Researcher: The target is a bacterial DUF493 domain-containing protein, with the sequence: MNKENNINKAPNPEEFYKKLHTQLEDHHNFPEDYTFKFIIENNPSLLTDIYKVFDETKNTFSTRESSNGKYISCTIVAFVLDAEHVIRLYKETAKIDGVIML

The starting nanobody, numbered sequentially along its chain, is: QVQLVESGGGLVQAGGSLRLSCAASRRNVLFGVVAWFRQAPGKEREFVAKIEVVSGATTYGDSVKGRFTISRDNAEYLVYLQMDSLKPEDTAVYYCAARRFANDYTEEEFFAYWGQGTQVTVSS

Co-folded model of the target and the binder:
């Protein structure tokens, strides 16, 4: 197994999103604030790309550099309308090479 | 919104056993990976074990391989760390950690949700 697993190579991402959609519908009262967490290599252009995905939302964006300086942890608290909105934001973010979904 | 809660920590003699529990993957959040980390006084936090929730696949840090077992109970949405053959150097605060998406990373930066930790003390 490859030690570094890229989310773009996950065996069945649509099956995961179907399960996530069900969990979101069962356990959330949308519209509400939802917390997204990502990790990226320490590259400012990747932060800009993530900002653009979430620009459609009212959000709070925070970052923390890893102890070795190699990664940036991104936390975005975004006001989302429904489960489909969460899923769409995940899917758009997944298109950015170098973003690891947490 | 999401909370991980560890339990089962305590004082145990060297050679003894202890089982830690983490309340994770309750109906509030779907996790893909749950892990245990530990931090001894004055040391950096280190990876102990992880389990991929769907597949059941497990990974262990070298210092605990063969002595610790991570497992899950899907009916109760609990993840366990069974610690056998405990040594004084296992003394640490143990943390449950999780992320939604499956991947092979074991570094703490790749875990999005964390508990507050439970103390394990192994006396000689």

Modeller: All structures and outcomes here are computed predictions, not measurements from an assay.

Researcher: The binder's Phe101, in CDR3, rests against Phe16, Tyr90, Met101 and Leu102 of the target. What's the predicted binding outcome of Phe101→Tyr?

Modeller: A reduction, so the starting design stays the parent. The mutant has no reliable pose from which to read contacts. Tyrosine adds only a hydroxyl, so perhaps this largely nonpolar site lacks room or a hydrogen-bond partner for it.

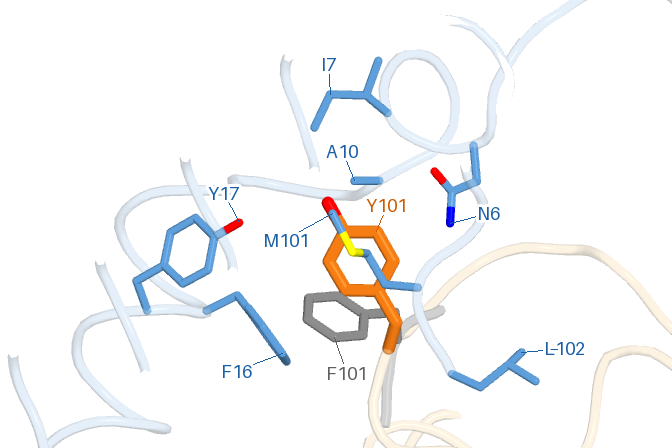
Phe101→Tyr near target Phe16, Tyr17, Met101 and Leu102, with the old side chain gray, the new one orange and target residues blue. Throughout, dashed lines are the polar contacts of just the one model drawn; only those that persist from model to model count as bonds in the text.

Researcher: Val54 in CDR2 only grazes the target's Lys19. What does Val54→Ser do to binding?

Modeller: It greatly strengthens predicted binding, and this mutant becomes the parent. Ser54 itself has no lasting contact with the target. Elsewhere, binder Arg26 meets target His27, binder Arg100 meets target Leu20, and binder Leu30 trades packing on target Gln23 for a backbone hydrogen bond to it. The benefit may be indirect, through how the loops settle, since the serine's own contacts don't explain it.

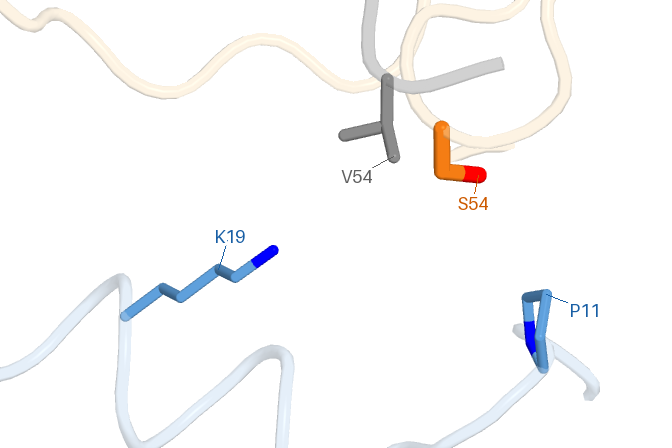
Val54→Ser with target Pro11 and Lys19.

Researcher: In this parent, Phe101 touches target Ile7, Phe16, Tyr17, Tyr90, Met101 and Leu102. Estimate whether Phe101→Ile improves, impairs or maintains binding.

Modeller: It is predicted to impair it severely. Isoleucine retains only Phe16 and Met101, and the neighbouring binder Arg100 leaves target Leu20 for Tyr34 and Leu102. Being hydrophobic seems insufficient here: a shorter, branched side chain probably cannot span the site as a flat ring does.

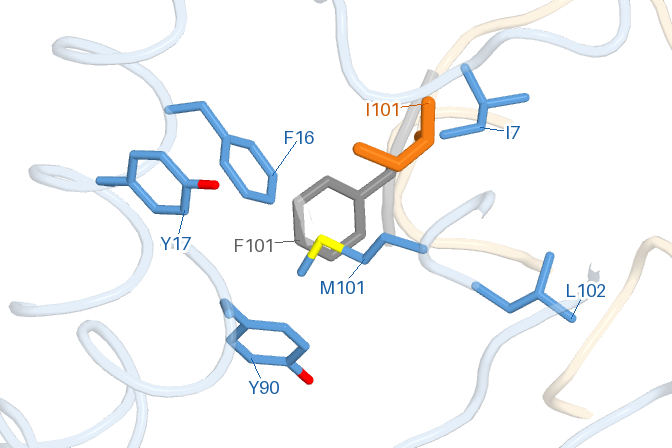
Phe101→Ile among target Ile7, Phe16, Tyr17, Tyr90, Met101 and Leu102.

Researcher: Phe110, also in CDR3, lies against target Ile39, Tyr71, Ile100 and Leu102. How should Phe110→Arg rank against the parent?

Modeller: Far below it in predicted binding, with no dependable pose. The phenylalanine covers a hydrophobic patch formed by the target's strands and C-terminal tail. Arginine would put a charge there, and the cost of stripping away its water is a plausible reason for the drop.

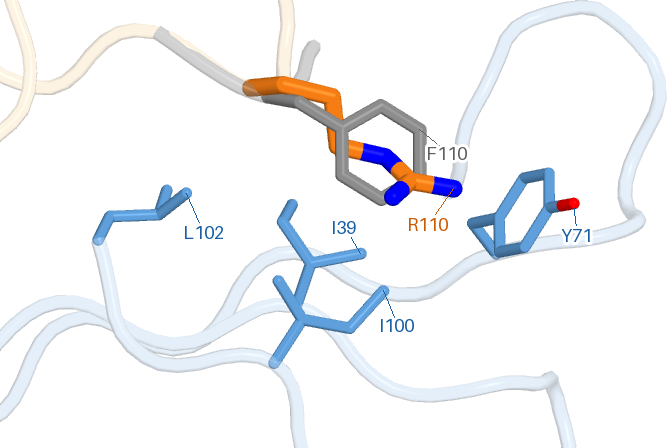
Phe110→Arg with target Ile39, Tyr71, Ile100 and Leu102.

Researcher: Asn28 in CDR1 brushes target Gln23 and His27, while Arg100 in CDR3 leans on target Leu20 and hydrogen-bonds to Gln23. Is Asn28→Arg + Arg100→Leu tolerated without loss of affinity?

Modeller: Yes, and predicted affinity even improves, making this the new parent. Arg28 forms a backbone hydrogen bond to His27. Leu100 lightly touches target Phe16, Gln23, Tyr34, Tyr90 and Leu102, while binder Leu30 loses its packing on Phe16 and Leu20. Leucine may suit those mostly nonpolar surroundings, but the mutations arrive together, so neither can take the credit.

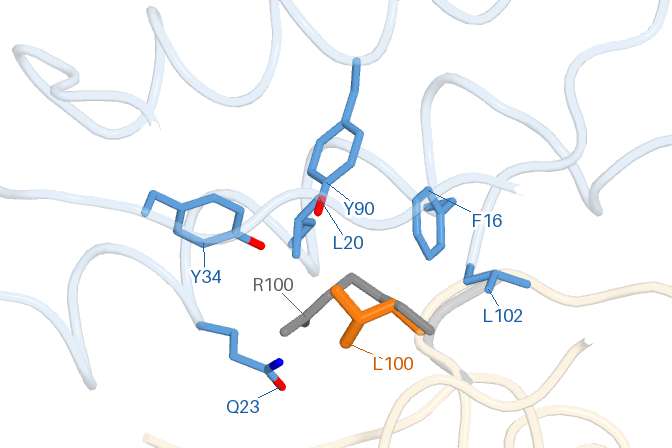
Arg100→Leu with target Phe16, Leu20, Gln23, Tyr34, Tyr90 and Leu102.

Researcher: Phe110 still covers target Ile39, Tyr71, Ile100 and Leu102. Is Phe110→Asn bad news for binding?

Modeller: Yes, very bad news in the prediction. Asparagine loses Tyr71 and only skims the others, and a new contact between binder Asn103 and target Asn6 doesn't compensate. Removing the ring is costly even without adding a charge, which suggests the patch needs a broad nonpolar surface against it.

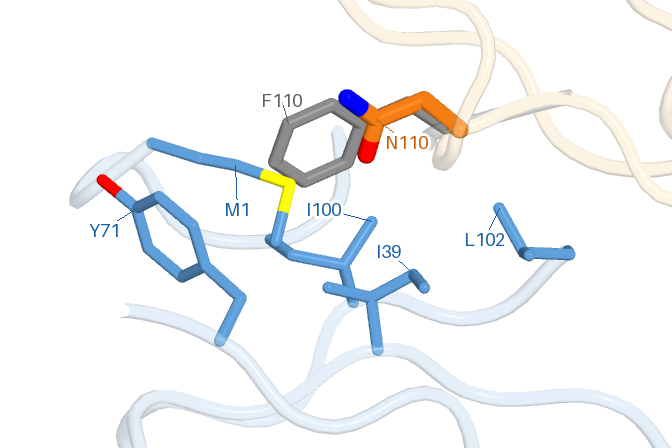
Phe110→Asn near target Ile39, Tyr71, Ile100 and Leu102.

Researcher: The parent's Phe101 now contacts target Phe16, Tyr17, Tyr90, Met101 and Leu102. What's the expected outcome of Phe101→Leu?

Modeller: A large reduction in predicted binding, and the complex has no convincing pose. Leucine is often a mild substitute for phenylalanine, but it lacks the flat face that can pack against aromatic neighbours. Taken with tyrosine and isoleucine, this suggests the site is selective for shape as well as hydrophobicity.

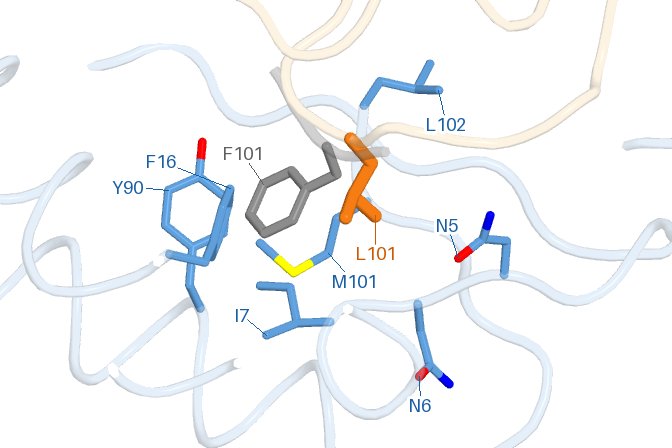
Phe101→Leu near target Ile7, Phe16, Tyr90, Met101 and Leu102.

Researcher: The binder's Arg27, in CDR1, has a backbone hydrogen bond to the target's His27. What does Arg27→Trp do?

Modeller: It weakens predicted binding. Tryptophan packs against His27, but the backbone bond disappears, as do binder Arg26's hydrogen bond to the histidine's backbone and binder Val29's contact with that residue. The bulky ring probably disturbs the way this whole stretch of CDR1 meets the target's helix.

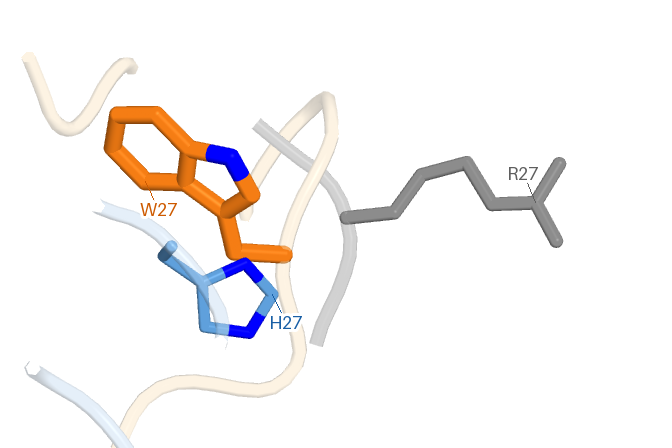
Arg27→Trp beside target His27.

Researcher: Back at Phe110, on target Ile39, Tyr71, Ile100 and Leu102: does Phe110→Glu improve, impair or maintain binding?

Modeller: It is predicted to impair it badly. Glutamate keeps Ile39 and Leu102 and forms a salt bridge with target Arg64, but loses Tyr71 and Ile100. The pose shifts, with binder Leu100 gaining a backbone bond to target Leu102 and binder Phe101 losing target Tyr17. A salt bridge apparently cannot repay the lost hydrophobic packing.

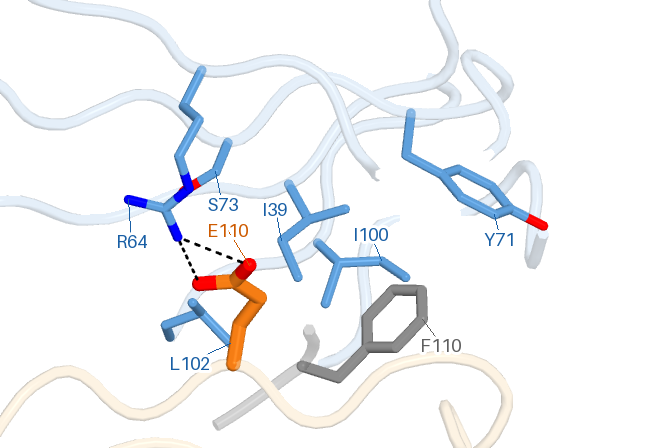
Phe110→Glu with target Ile39, Arg64, Tyr71, Ile100 and Leu102.

Researcher: Next door in CDR3, Glu109 sits against Ser66 in a target loop. Where does Glu109→Arg rank?

Modeller: Below the parent in predicted binding. Arginine contacts target Tyr71 instead of Ser66. CDR1 also rearranges: binder Arg27 makes new contacts with target His27 and His28, while the earlier His27 contacts of binder Arg26, Arg27 and Val29 are lost. Reversing the charge may be unfavourable, though the contacts don't single out a cause.

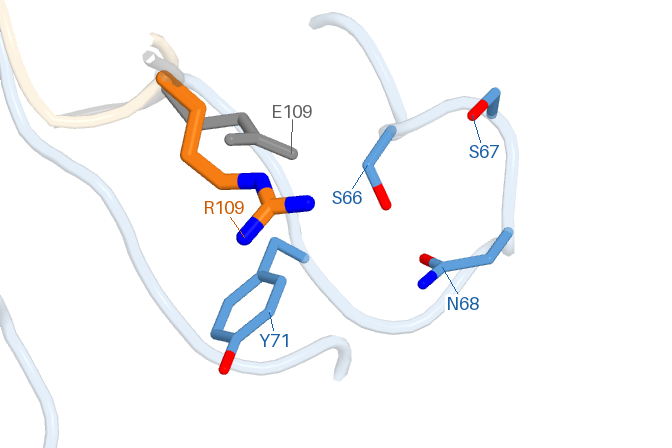
Glu109→Arg with target Ser66, Ser67, Asn68 and Tyr71.

Researcher: In CDR3, Leu100 lightly touches target Phe16, Gln23, Tyr34, Tyr90 and Leu102, and Asn103 grazes target Ile100 and Met101. Is Leu100→Val + Asn103→Ser tolerated?

Modeller: No, predicted affinity falls. Val100 packs against target Leu102, Ser103 against target Asn6, and the pose moves. In CDR1, Arg27 and Leu30 lose their backbone hydrogen bonds and Val29 leaves target His27, although Leu30 now packs against target Gln23. That loosening may explain the result, but it can't be assigned to either mutation.

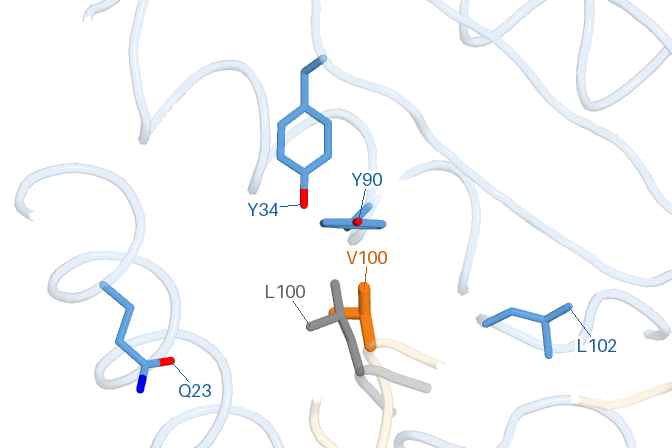
Leu100→Val with target Gln23, Tyr34, Tyr90 and Leu102.

Researcher: The binder's Tyr105, in CDR3, rests on the target's Ile100. Is Tyr105→Val bad news?

Modeller: Yes, predicted binding drops sharply. Valine makes no consistent contact with the target, probably because it is too short to reach Ile100. The tyrosine may also support the shape of CDR3. Either way, a residue can matter greatly despite a modest footprint.

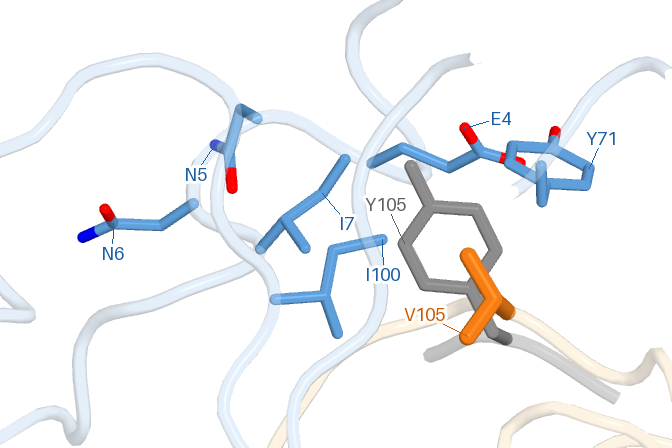
Tyr105→Val near target Asn6, Ile7, Tyr71 and Ile100.

Researcher: Arg26 in CDR1 hydrogen-bonds to the backbone of target His27, and Phe101 sits among target Phe16, Tyr17, Tyr90, Met101 and Leu102. What's the outcome of Arg26→Tyr + Phe101→Arg?

Modeller: A reduction in predicted binding. Tyr26 packs against His27 in place of the hydrogen bond, and Arg101 keeps only Phe16 and Met101. The pose shifts, binder Val29 leaves His27, and binder Leu100 engages target Met101 and Leu102. Losing the phenylalanine is a reasonable suspect given the earlier mutants, but its share isn't separable here.

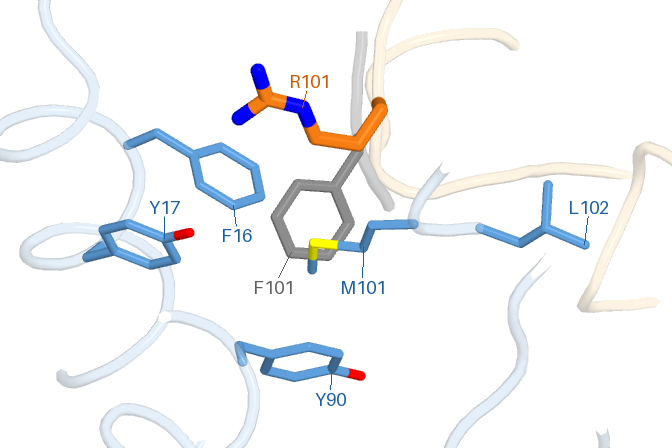
Phe101→Arg among target Phe16, Tyr17, Tyr90, Met101 and Leu102.

Researcher: Val29 in CDR1 lies against target His27. What does Val29→Pro do to binding?

Modeller: Nothing notable; predicted binding holds steady, and the parent is kept. Proline just brushes target Gln23, and binder Arg26 and Leu30 lose their hydrogen bonds. In exchange, binder Arg28 bonds to Gln23 through its backbone, and Leu30 packs against target Phe16 and Leu20. The gains and losses seem to cancel.

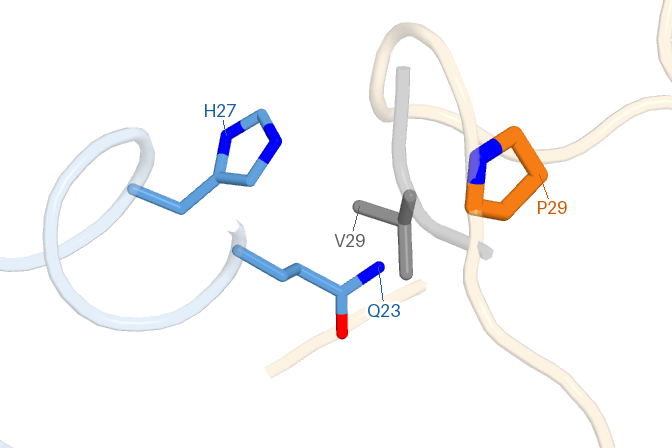
Val29→Pro with target Gln23 and His27.

Researcher: Leu30, also in CDR1, has a backbone hydrogen bond to target Gln23. Estimate whether Leu30→Phe improves, impairs or maintains binding.

Modeller: It is predicted to improve it, and this mutant becomes the parent. Phe30 keeps the hydrogen bond and lies along the target's helix against Phe16, Lys19, Leu20 and Gln23. Binder Val29 also gains contact with Gln23. The larger ring probably covers nonpolar surface that leucine reached inconsistently, without pulling the backbone from its partner.

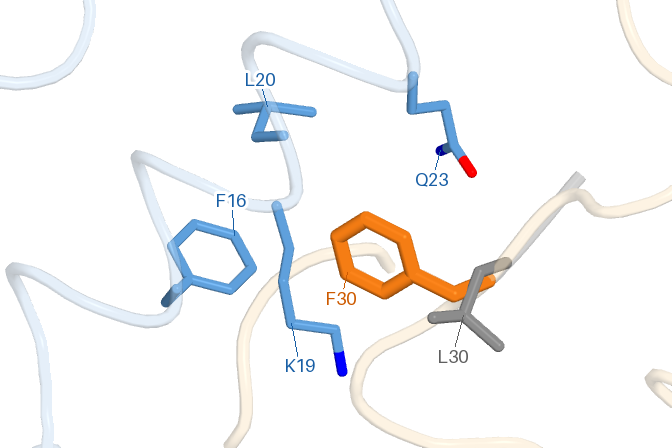
Leu30→Phe with target Phe16, Lys19, Leu20 and Gln23.

Researcher: Phe101 retains its contacts with target Phe16, Tyr17, Tyr90, Met101 and Leu102. How does Phe101→Val rank against this parent?

Modeller: Below it in predicted binding. Valine reaches only Phe16 and Met101, likely leaving the site underfilled. Binder Leu100 picks up target Met101 and Leu102, and binder Ala112 gains a backbone bond to target Lys37. The drop is milder than with isoleucine or leucine, but the parents differ, so that doesn't establish valine as a better fit.

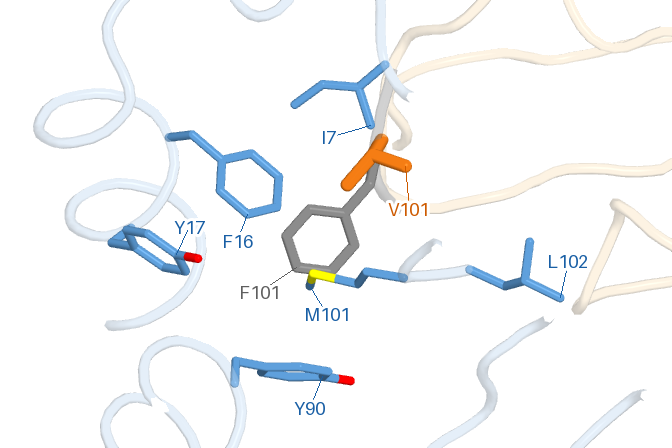
Phe101→Val among target Ile7, Phe16, Tyr17, Tyr90, Met101 and Leu102.

Researcher: The binder's Ala102, in CDR3, makes only glancing contact with target Ile7. Is Ala102→Pro tolerated without loss of affinity?

Modeller: Yes, with predicted affinity about unchanged, so the parent stays. Proline meets target Phe16 and binder Leu100 gains target Tyr90, while binder Phe101 loses target Leu102. The loop seems to accept the rigid ring, redistributing its packing without a net benefit.

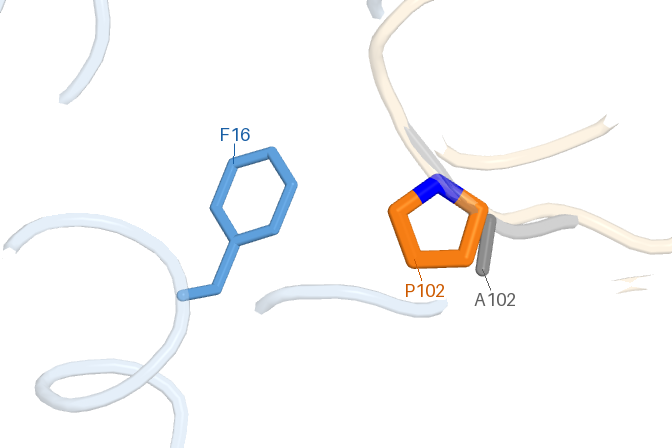
Ala102→Pro beside target Phe16.

Researcher: Val29 now touches both Gln23 and His27 on the target. Is Val29→Asp bad news for binding?

Modeller: Yes, the prediction is weaker binding. Aspartate stays against His27 and hydrogen-bonds to it, but loses Gln23. Binder Leu100 gains target Tyr90, and binder Ala112 bonds to target Lys37. Since nonpolar proline was tolerated in an earlier parent, partly burying a charge may cost more here than the new bonds return.

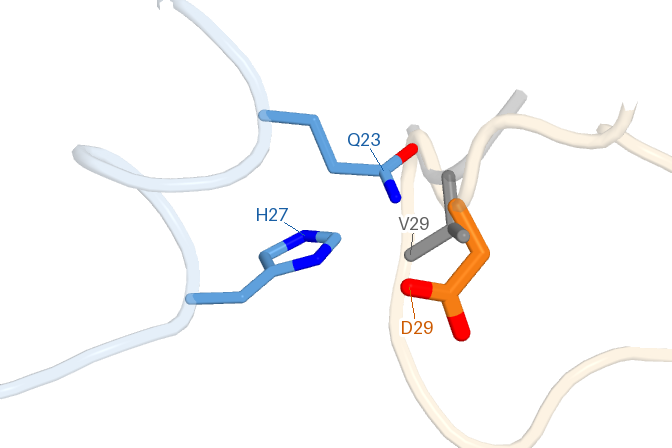
Val29→Asp with target Gln23 and His27.

Researcher: Arg28 only skims target Gln23 and His27 in this parent, and Phe110 covers target Ile39, Tyr71, Ile100 and Leu102. What's the outcome of Arg28→Gly + Phe110→Asn?

Modeller: A large reduction in predicted binding. Gly28 keeps the same faint contacts, while Asn110 loses Tyr71 and only grazes the rest of the patch. Binder Leu100 and Ala112 again pick up target Tyr90 and Lys37, respectively. Phe110→Asn alone was very damaging in an earlier parent, so it probably suffices to explain this, leaving glycine's effect unknown.

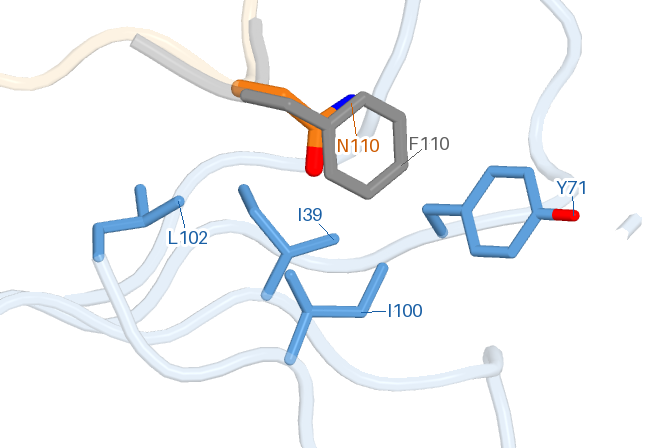
Phe110→Asn with target Ile39, Tyr71, Ile100 and Leu102.

Researcher: Which design comes out best overall?

Modeller: The one carrying Asn28→Arg + Leu30→Phe + Val54→Ser + Arg100→Leu. Its predicted binding is far better than the starting design's, and its interface is modelled with confidence. Its sequence is: QVQLVESGGGLVQAGGSLRLSCAASRRRVFFGVVAWFRQAPGKEREFVAKIEVSSGATTYGDSVKGRFTISRDNAEYLVYLQMDSLKPEDTAVYYCAARLFANDYTEEEFFAYWGQGTQVTVSS

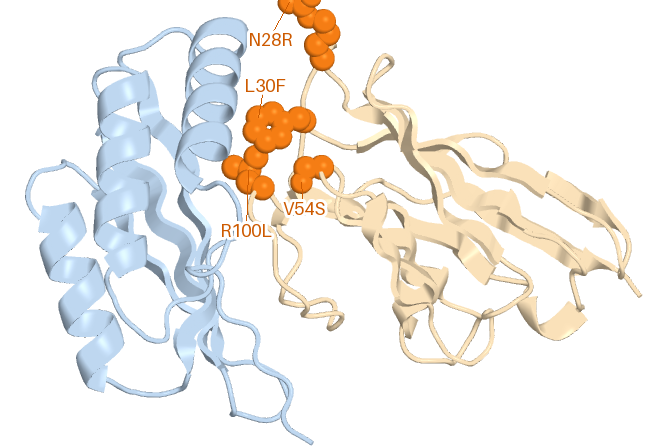
The whole final complex, with the target pale blue, the binder pale orange and side chains that differ from the start as orange spheres.

Researcher: What does this target want from a binder?

Modeller: The predictions favour large nonpolar side chains from CDR3, especially around the target's C-terminal tail. Binder Phe101 fills the site formed by target Phe16, Tyr17, Tyr90, Met101 and Leu102, where no replacement tried matches it, even tyrosine. Binder Phe110 covers target Ile39, Tyr71, Ile100 and Leu102, and binder Tyr105 supplies the reach to Ile100. Alongside these, binder Arg99 and Ala112 rest on target Leu102, with Ala112 also touching Lys37.

Along the target's helix, they favour a ring at binder position 30, an uncharged residue at 29, and a CDR1 shape that lets Arg26 and Arg27 hydrogen-bond to target His27. Serine is preferred to valine at binder position 54, apparently for indirect reasons, and Arg28 and Leu100 are supported only as a pair.

They argue against shrinking Phe101 or Tyr105, putting polar or charged residues at 110, and introducing tryptophan at 27, aspartate at 29 or arginine at 109. On this target, a new hydrogen bond or salt bridge is not predicted to make up for lost aromatic packing.